# Substitutions in an antibody against a streptococcal DUF5082 protein

The target is a DUF5082 domain-containing protein from Streptococcus: MTRKEQERIEQEHYQAQMQFENFESELNAARGAINQHADYLSDLIAHAAKDAPEQNLASAYAQLAEVVEAFEEIITEKQNTLEELRYEEAKVYRKALEKTGNKSNKPFRLVCVYKWL

The starting antibody Fv, with heavy and light chains each numbered sequentially: VH: EVQLQESGPSLVKPSQTLSLTCSVTGDSGYIIAWSWIRKFPGNKLEYMGYITYKGTTYYHPSLKSRISITRDTSKNQHYLQLSSVTTEDTATYYCANKHGAYWGEGTLVTVSA VL: DIVLTQSPATLSVTPGDSVSLSCRASQSVDNFLHWYQQKSHESPRLLIKYANQLASGIPSRFSGSGSGTDFTLSINSVETEDFGMYFCQQRVKLPYTFGGGTKLEIK

Predicted starting complex, target first:
Amino acid sequence: MTRKEQERIEQEHYQAQMQFENFESELNAARGAINQHADYLSDLIAHAAKDAPEQNLASAYAQLAEVVEAFEEIITEKQNTLEELRYEEAKVYRKALEKTGNKSNKPFRLVCVYKWL
Amino acid sequence: EVQLQESGPSLVKPSQTLSLTCSVTGDSGYIIAWSWIRKFPGNKLEYMGYITYKGTTYYHPSLKSRISITRDTSKNQHYLQLSSVTTEDTATYYCANKHGAYWGEGTLVTVSA
Amino acid sequence: DIVLTQSPATLSVTPGDSVSLSCRASQSVDNFLHWYQQKSHESPRLLIKYANQLASGIPSRFSGSGSGTDFTLSINSVETEDFGMYFCQQRVKLPYTFGGGTKLEIK
């Protein structure tokens, strides 16, 4: 009984950790792609400036900066939410192990990270 | 072409604040974010943080309590302040654009009593 | 933090040799890996971006390959101007991190 309960606790915690890792990997990849696209667009604007030096392209750079900053804010918000979910999972996991030692049977939550995000 | 140049004191005493300026000349209108990087003795590079065109900052977690990156767009300058320095902060400091295509010449800052 | 491990630490070669420098990441950085060259008394110079894209103005004897965790910078027929330090950098996860460097020196 207690060994089976501990195995279930460990499996649920492992599954939650795998979901957190997958989501963090997606956030990192998204940040990389945003920066890569920004580099490409910056190069395009620079080429346009050389071909038409009378044009003021400062507005195009400002708009690109606005878009990049907006995405970075979204990524940062989601990373903060992810860290909050990691903290709550660690708290639930620790309490579950303590209650197994006290023979308390409480349901473990399985957190679906994507439902919160 | 974009050119970056760091300036500031080369010697700072422990517990004081290190203050550096990055001056930008050329077609800087297409730079959307600015970074500070430092190189320790022994060739270890550390990305310290950045500031964006709109003033949003990122700081390396180990420096967050001591670092400030600011800008003055009218002077085309960006600033680094690092408070409560120790000898472990002795390094060559570089400013660069965020994606690393343009770097300043670097300035050696020694922290010594 | 993502740790980048460069090997070898020092590589001694004769001009005309072809060489490969290794960079390994502690976790996947996809293709978001850059290579820099730094000669004595100079600032870092971007050579390769996004694992395999040659940066503007860089000679074609430089090339990059790899993805995920294992990356290589190749120099075909090293020239005397190529001696110096080489650093890799990942740009997928903040804080961005650098490798410890490989020194390319004349034999």

All structures and binding effects described here are predicted by computation, and none has been measured.

## Round 1

We put isoleucine in place of heavy Gly29, which grazes the target's Tyr61, and phenylalanine in place of light Leu94, which has no lasting target contact.

The variant scores above the starting design, and both substitutions carry forward. Neither new side chain holds a steady contact, but hydrogen bonds appear from the heavy Tyr53 backbone to target Glu69 and from heavy Lys98 to target Asn35. The benefit may be indirect, perhaps through loop shape.

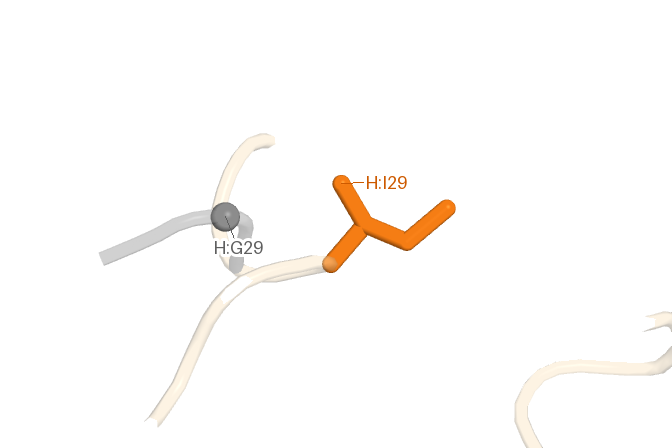
Isoleucine in place of heavy Gly29, with no target residue near enough to draw; in the close-ups, old side chains are gray, new ones orange and target residues blue. Throughout, dashed lines are the polar contacts of just the one model drawn; the text follows the consensus of the predictions, so the two can differ.

## Round 2

Histidine goes in place of heavy Tyr30, which now rests against target Ala58, and tryptophan in place of heavy Tyr50, which hydrogen-bonds to target Glu72.

This pair scores far below the best design so far and is dropped. No reliable binding arrangement emerges, so there are no new contacts to read. Tryptophan is bulkier and lacks tyrosine's hydroxyl, which could disrupt the bond to Glu72.

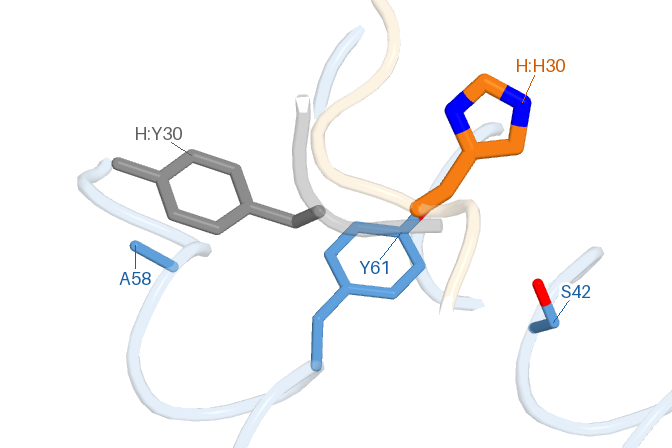
Histidine in place of heavy Tyr30, overlaid on the earlier pose, with target Ser42, Ala58 and Tyr61.

## Round 3

Next come arginine in place of heavy Lys54 and glutamine in place of light Val92. The lysine forms a salt bridge with target Glu73, and both packs against and makes a backbone hydrogen bond to target Glu69. The valine lies against target Asn28.

The change is computed to be strongly unfavorable, and the model cannot place the antibody with confidence. Arginine preserves the positive charge, so its broader tip may fit poorly, or the trouble may lie with the polar glutamine.

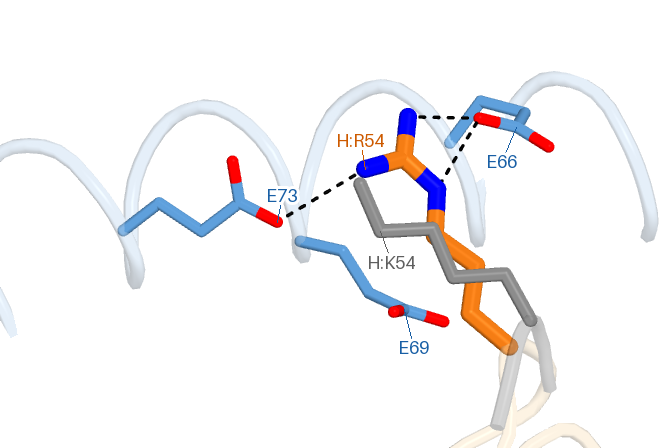
Arginine in place of heavy Lys54, with target Glu66, Glu69 and Glu73.

## Round 4

This round tries leucine in place of heavy Tyr53 and aspartate in place of light Asn31. The tyrosine covers target Ala62 and Ala65 while its backbone bonds to target Glu69; the asparagine only brushes target Gln36.

The variant scores well below the best design so far, and its placement is uncertain. Leucine may lack the reach this site needs, or aspartate may add an unwelcome negative charge near an acidic surface.

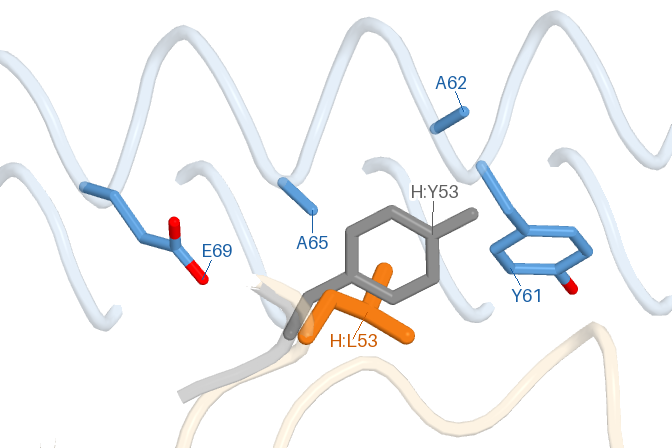
Leucine in place of heavy Tyr53, with target Tyr61, Ala62, Ala65 and Glu69.

## Round 5

We try histidine in place of heavy Thr52, which packs against and hydrogen-bonds to target Glu69, and phenylalanine in place of light Asp30, which skims target Ala29.

The outcome is essentially a tie, and neither substitution is kept. The histidine meets target Val68, Glu69 and Glu72, hydrogen-bonding to the last, and the phenylalanine lies over target Asn28 and Ala29. However, heavy Tyr53 loses its backbone bond to Glu69. Gains and losses may cancel: more contact does not guarantee better predicted binding.

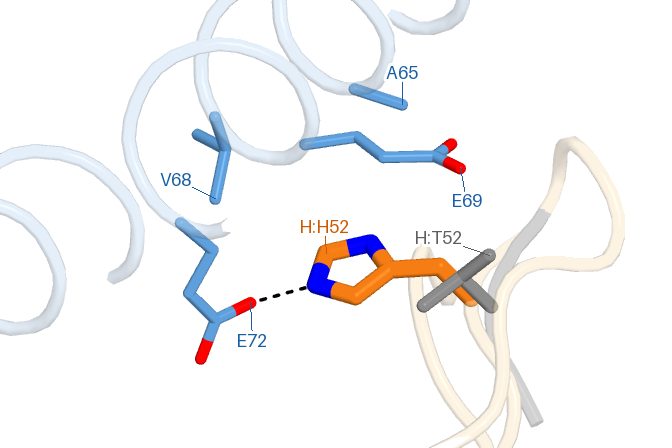
Histidine in place of heavy Thr52, with target Ala65, Val68, Glu69 and Glu72.

## Round 6

Leucine goes in place of heavy Ile32, which packs on target Leu64 and Ala65. Arginine goes in place of heavy Tyr53, the residue over target Ala62 and Ala65.

Together they are computed to be favorable, and this becomes the best design so far. The leucine contacts target Tyr61 and Ala65, while the arginine keeps Ala65 and the backbone bond to Glu69. Elsewhere, heavy Ile29 reaches target Ala58, heavy Thr56 bonds to target Glu73, and heavy His99 meets target Asn35. Leucine may fit this nonpolar patch better, and arginine's charge may suit the acidic surroundings, although it forms no salt bridge.

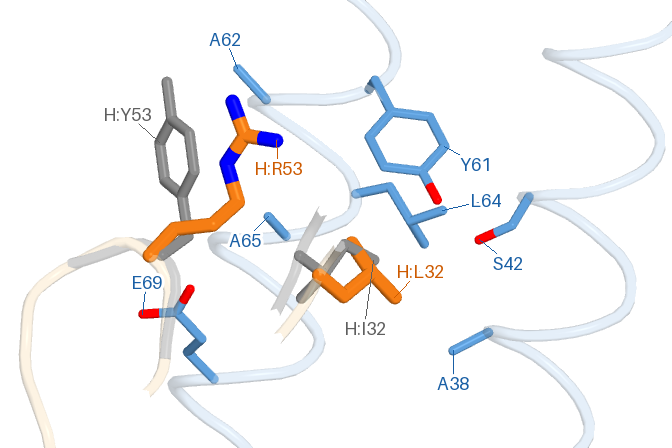
Leucine in place of heavy Ile32 and arginine in place of heavy Tyr53, with target residues including Tyr61, Leu64, Ala65 and Glu69.

## Round 7

Asparagine is tried in place of both heavy Lys54, the salt-bridge partner of target Glu73, and light Phe32, which covers target Gly32, Ala33 and Gln36.

The result scores far below the best design so far. Heavy Asn54 hydrogen-bonds to target Glu69 but cannot supply the salt bridge, and light Asn32 only grazes the target. Heavy Lys98 also loses its bond to target Asn35. Giving up both a charge pair and nonpolar cover probably outweighs the new hydrogen bonding.

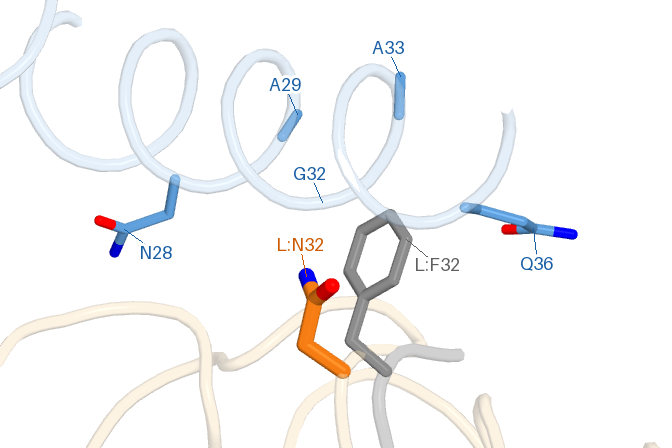
Asparagine in place of light Phe32, with target Asn28, Ala29, Gly32, Ala33 and Gln36.

## Round 8

Here we put leucine in place of heavy Tyr50, phenylalanine in place of heavy Tyr58 and methionine in place of light Lys93. Heavy Tyr50 hydrogen-bonds to target Arg31 and Glu72, heavy Tyr58 packs on target Glu72 and Thr76, and the lysine forms a salt bridge with target Glu24.

The set is computed to be highly unfavorable and yields no dependable pose. Each substitution removes a polar group, plausibly leaving charged target residues without partners.

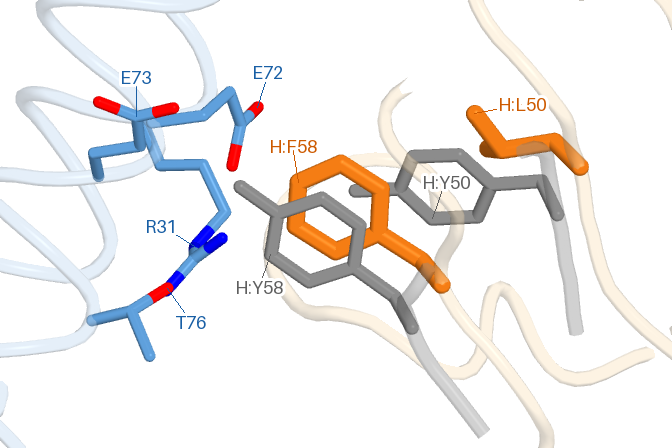
Phenylalanine in place of heavy Tyr58 and leucine in place of heavy Tyr50, with target Arg31, Glu72, Glu73 and Thr76.

## Round 9

The same tyrosines, both against target Glu72, change again: aspartate in place of heavy Tyr50 and leucine in place of heavy Tyr58.

This variant scores a long way below the best design so far. Neither new residue keeps a steady contact, and heavy Lys54 trades its salt bridge with target Glu73 for one with Glu66. The shorter side chains probably cannot span the gap, and Glu72 may repel the aspartate.

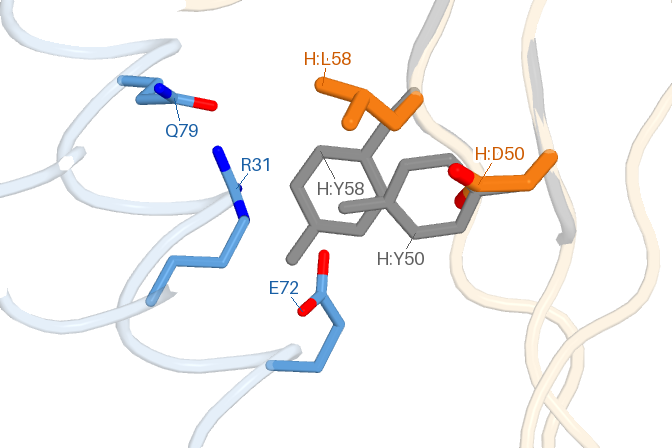
Leucine in place of heavy Tyr58 and aspartate in place of heavy Tyr50, with the old binder overlaid on the new pose, near target Arg31, Glu72 and Gln79.

## Round 10

We place leucine in place of heavy Lys98, which hydrogen-bonds to target Asn35 and pairs with target Glu72, and arginine in place of light Lys93, the partner of target Glu24.

The computed effect is sharply unfavorable, and the pose is too uncertain to interpret. Leucine can make neither of the heavy lysine's polar interactions, a plausible cause, though the arginine may contribute.

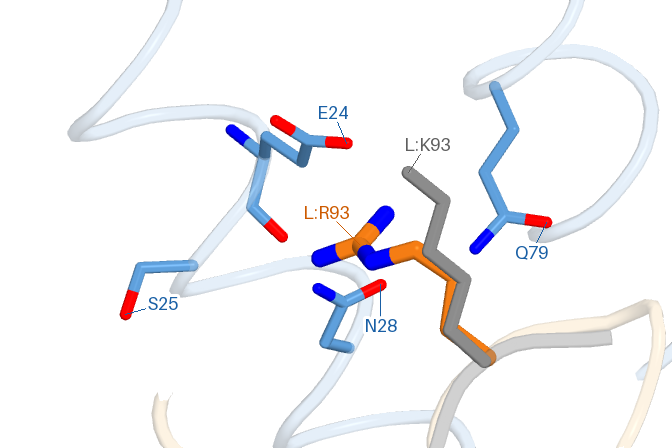
Arginine in place of light Lys93, overlaid on the earlier pose, with target Glu24, Ser25, Asn28 and Gln79.

## Round 11

Histidine goes in place of heavy Leu32, which packs on target Tyr61 and Ala65, and arginine in place of heavy Tyr50, which bonds to target Arg31 and Glu72.

The pair scores far below the best design so far. The arginine makes a salt bridge with Glu72 but no bond to Arg31, and the histidine has no stable contact. Heavy Thr52 also loses its hydrogen bond to target Glu69. The new charge pair apparently cannot make up for these losses.

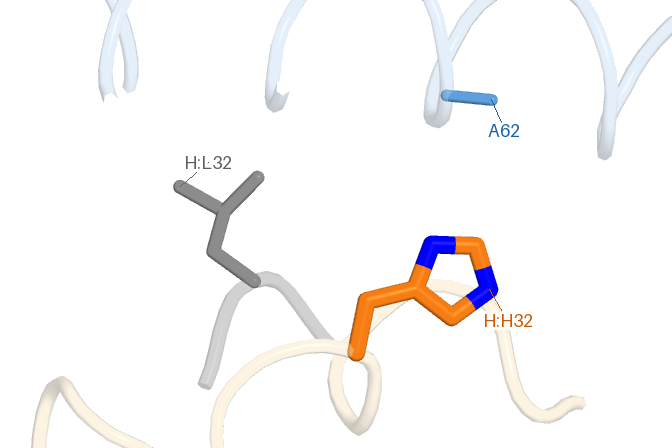
Histidine in place of heavy Leu32, with the old binder overlaid on the new pose, near target Ala62.

## Round 12

This round has asparagine in place of heavy Tyr50, the link to target Arg31 and Glu72, and glutamine in place of light Tyr50. The light tyrosine packs on target Gln36 and Asp39 and hydrogen-bonds to Asp39 and the backbone of target Asn35.

The substitutions are computed to be very unfavorable, with no trustworthy model of the complex. Amides can hydrogen-bond, but they probably lack the rings' reach and packing surface.

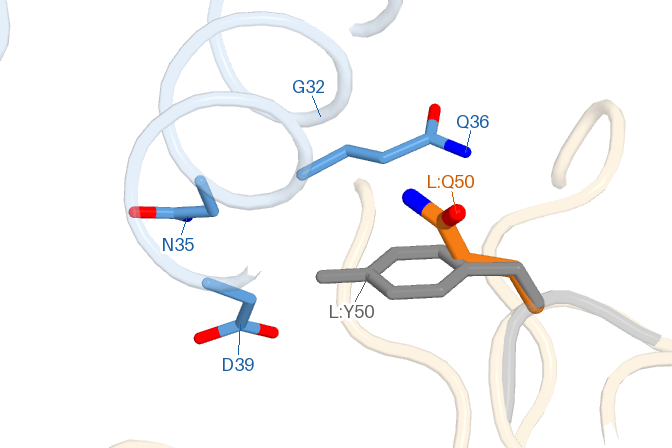
Glutamine in place of light Tyr50, overlaid on the earlier pose, with target Gly32, Asn35, Gln36 and Asp39.

## Round 13

We try aspartate in place of heavy Tyr30, which now packs on target Ala46 and Tyr61 and bonds to Tyr61 through its backbone. With it comes isoleucine in place of light Phe32, the ring over target Gly32, Ala33 and Gln36.

The variant scores about level with the best design so far and is not adopted. The aspartate still touches Tyr61, the isoleucine retains only Gly32, and heavy Ile29 shifts from target Ala58 to Leu57 and Tyr61. Neither ring seems essential. Unlike the asparagine of round 7, isoleucine keeps light position 32 nonpolar, which may matter.

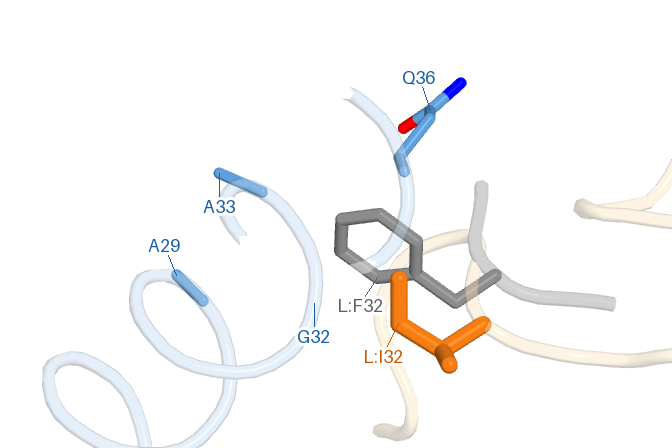
Isoleucine in place of light Phe32, with target Ala29, Gly32, Ala33 and Gln36.

## Round 14

Methionine goes in place of heavy Tyr58, which rests on target Glu72 and Thr76, and arginine in place of heavy Lys98, which links target Asn35 and Glu72.

This combination scores far below the best design so far. The arginine keeps the salt bridge but loses the Asn35 hydrogen bond, the methionine makes no lasting contact, and heavy Tyr50 stops packing on Glu72. Charge alone seems insufficient to preserve this cluster.

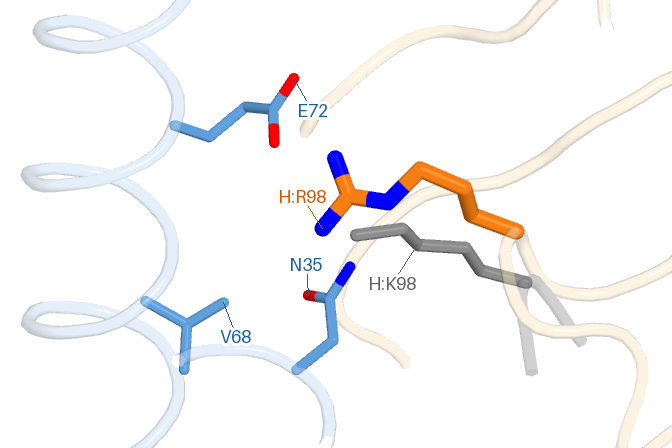
Arginine in place of heavy Lys98, with target Asn35, Val68 and Glu72.

## Round 15

We put leucine in place of light Asn31, at the edge of target Gln36, and histidine in place of light Tyr96, which now hydrogen-bonds to target Arg31.

The change is computed to be unfavorable and is set aside. Neither new residue contacts the target steadily, although the light Val92 backbone picks up a bond to Arg31. Histidine may be too short to stand in for the tyrosine.

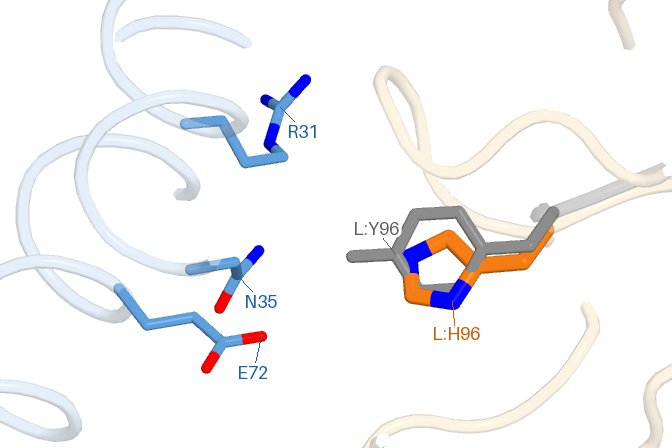
Histidine in place of light Tyr96, with target Arg31, Asn35 and Glu72.

## Round 16

The substitutions are serine in place of heavy Tyr30, glutamate in place of heavy Thr52 and leucine in place of light Val92. The tyrosine contacts target Ala46 and Tyr61, the threonine hydrogen-bonds to target Glu69, and the valine packs on target Asn28.

The variant scores above the best design so far, and all three are kept. The serine still touches Tyr61 and the leucine Asn28. Heavy Ile29 gains target Leu57 and Tyr61, as in round 13, suggesting that a smaller neighbor lets it settle in. The glutamate packs on Glu69 but sits near the like charges of target Glu69 and Glu72. Those contacts do not explain a gain, and the glutamate may simply be tolerated.

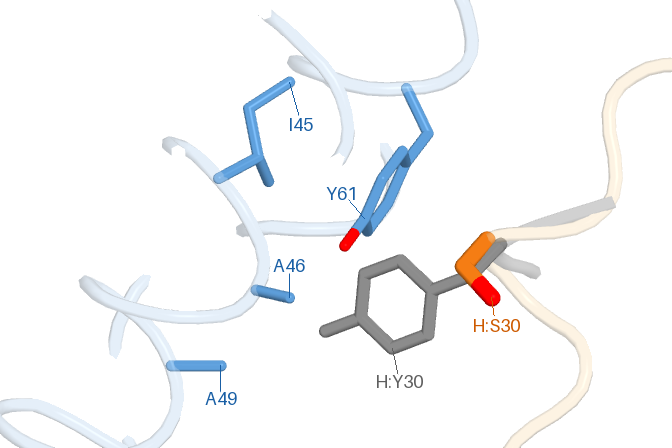
Serine in place of heavy Tyr30, with target Ile45, Ala46, Ala49 and Tyr61.

## What the predictions favor

The best design overall combines the substitutions of rounds 1, 6 and 16, has a confidently modelled interface, and scores far above the start: VH: EVQLQESGPSLVKPSQTLSLTCSVTGDSISILAWSWIRKFPGNKLEYMGYIERKGTTYYHPSLKSRISITRDTSKNQHYLQLSSVTTEDTATYYCANKHGAYWGEGTLVTVSA VL: DIVLTQSPATLSVTPGDSVSLSCRASQSVDNFLHWYQQKSHESPRLLIKYANQLASGIPSRFSGSGSGTDFTLSINSVETEDFGMYFCQQRLKFPYTFGGGTKLEIK

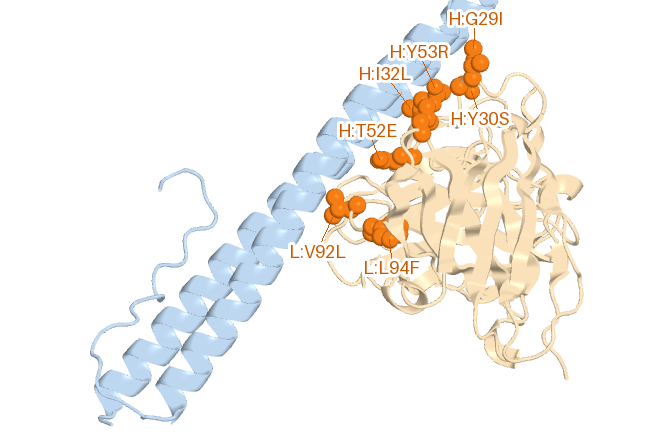
The final complex, with the target pale blue, the binder pale orange and side chains that differ from the start as orange spheres.

Because substitutions always came in groups, the preferences at single positions are inferences. Over the target's helical patch of Leu57, Ala58, Tyr61, Leu64 and Ala65, the predictions favor aliphatic side chains at heavy 29 and 32, with room for a small residue at heavy 30. Arginine at heavy 53 lies along Tyr61 and Ala65, and the backbones of heavy 53 and 54 bond to target Glu69.

The target's acidic residues are matched by lysines: heavy 54 with Glu73, heavy 98 with Glu72 (and Asn35), light 93 with Glu24, and light 49 with Asp39 and Asp43. The light chain also supplies packing, through a nonpolar residue at 32 over target Gly32 and Ala33, leucine at 92 against target Asn28, and tyrosine at 50 along target Gln36 and Asp39.

The predictions argue against polar residues at heavy 32, light 32 and light 92, and against replacing the lysines at heavy 54, heavy 98 and light 93, even with arginine. They also favor keeping the tyrosines at light 50 and 96 and especially at heavy 50 and 58. Although these heavy tyrosines are not among the final model's main contacts, every variant that replaces either scores far lower.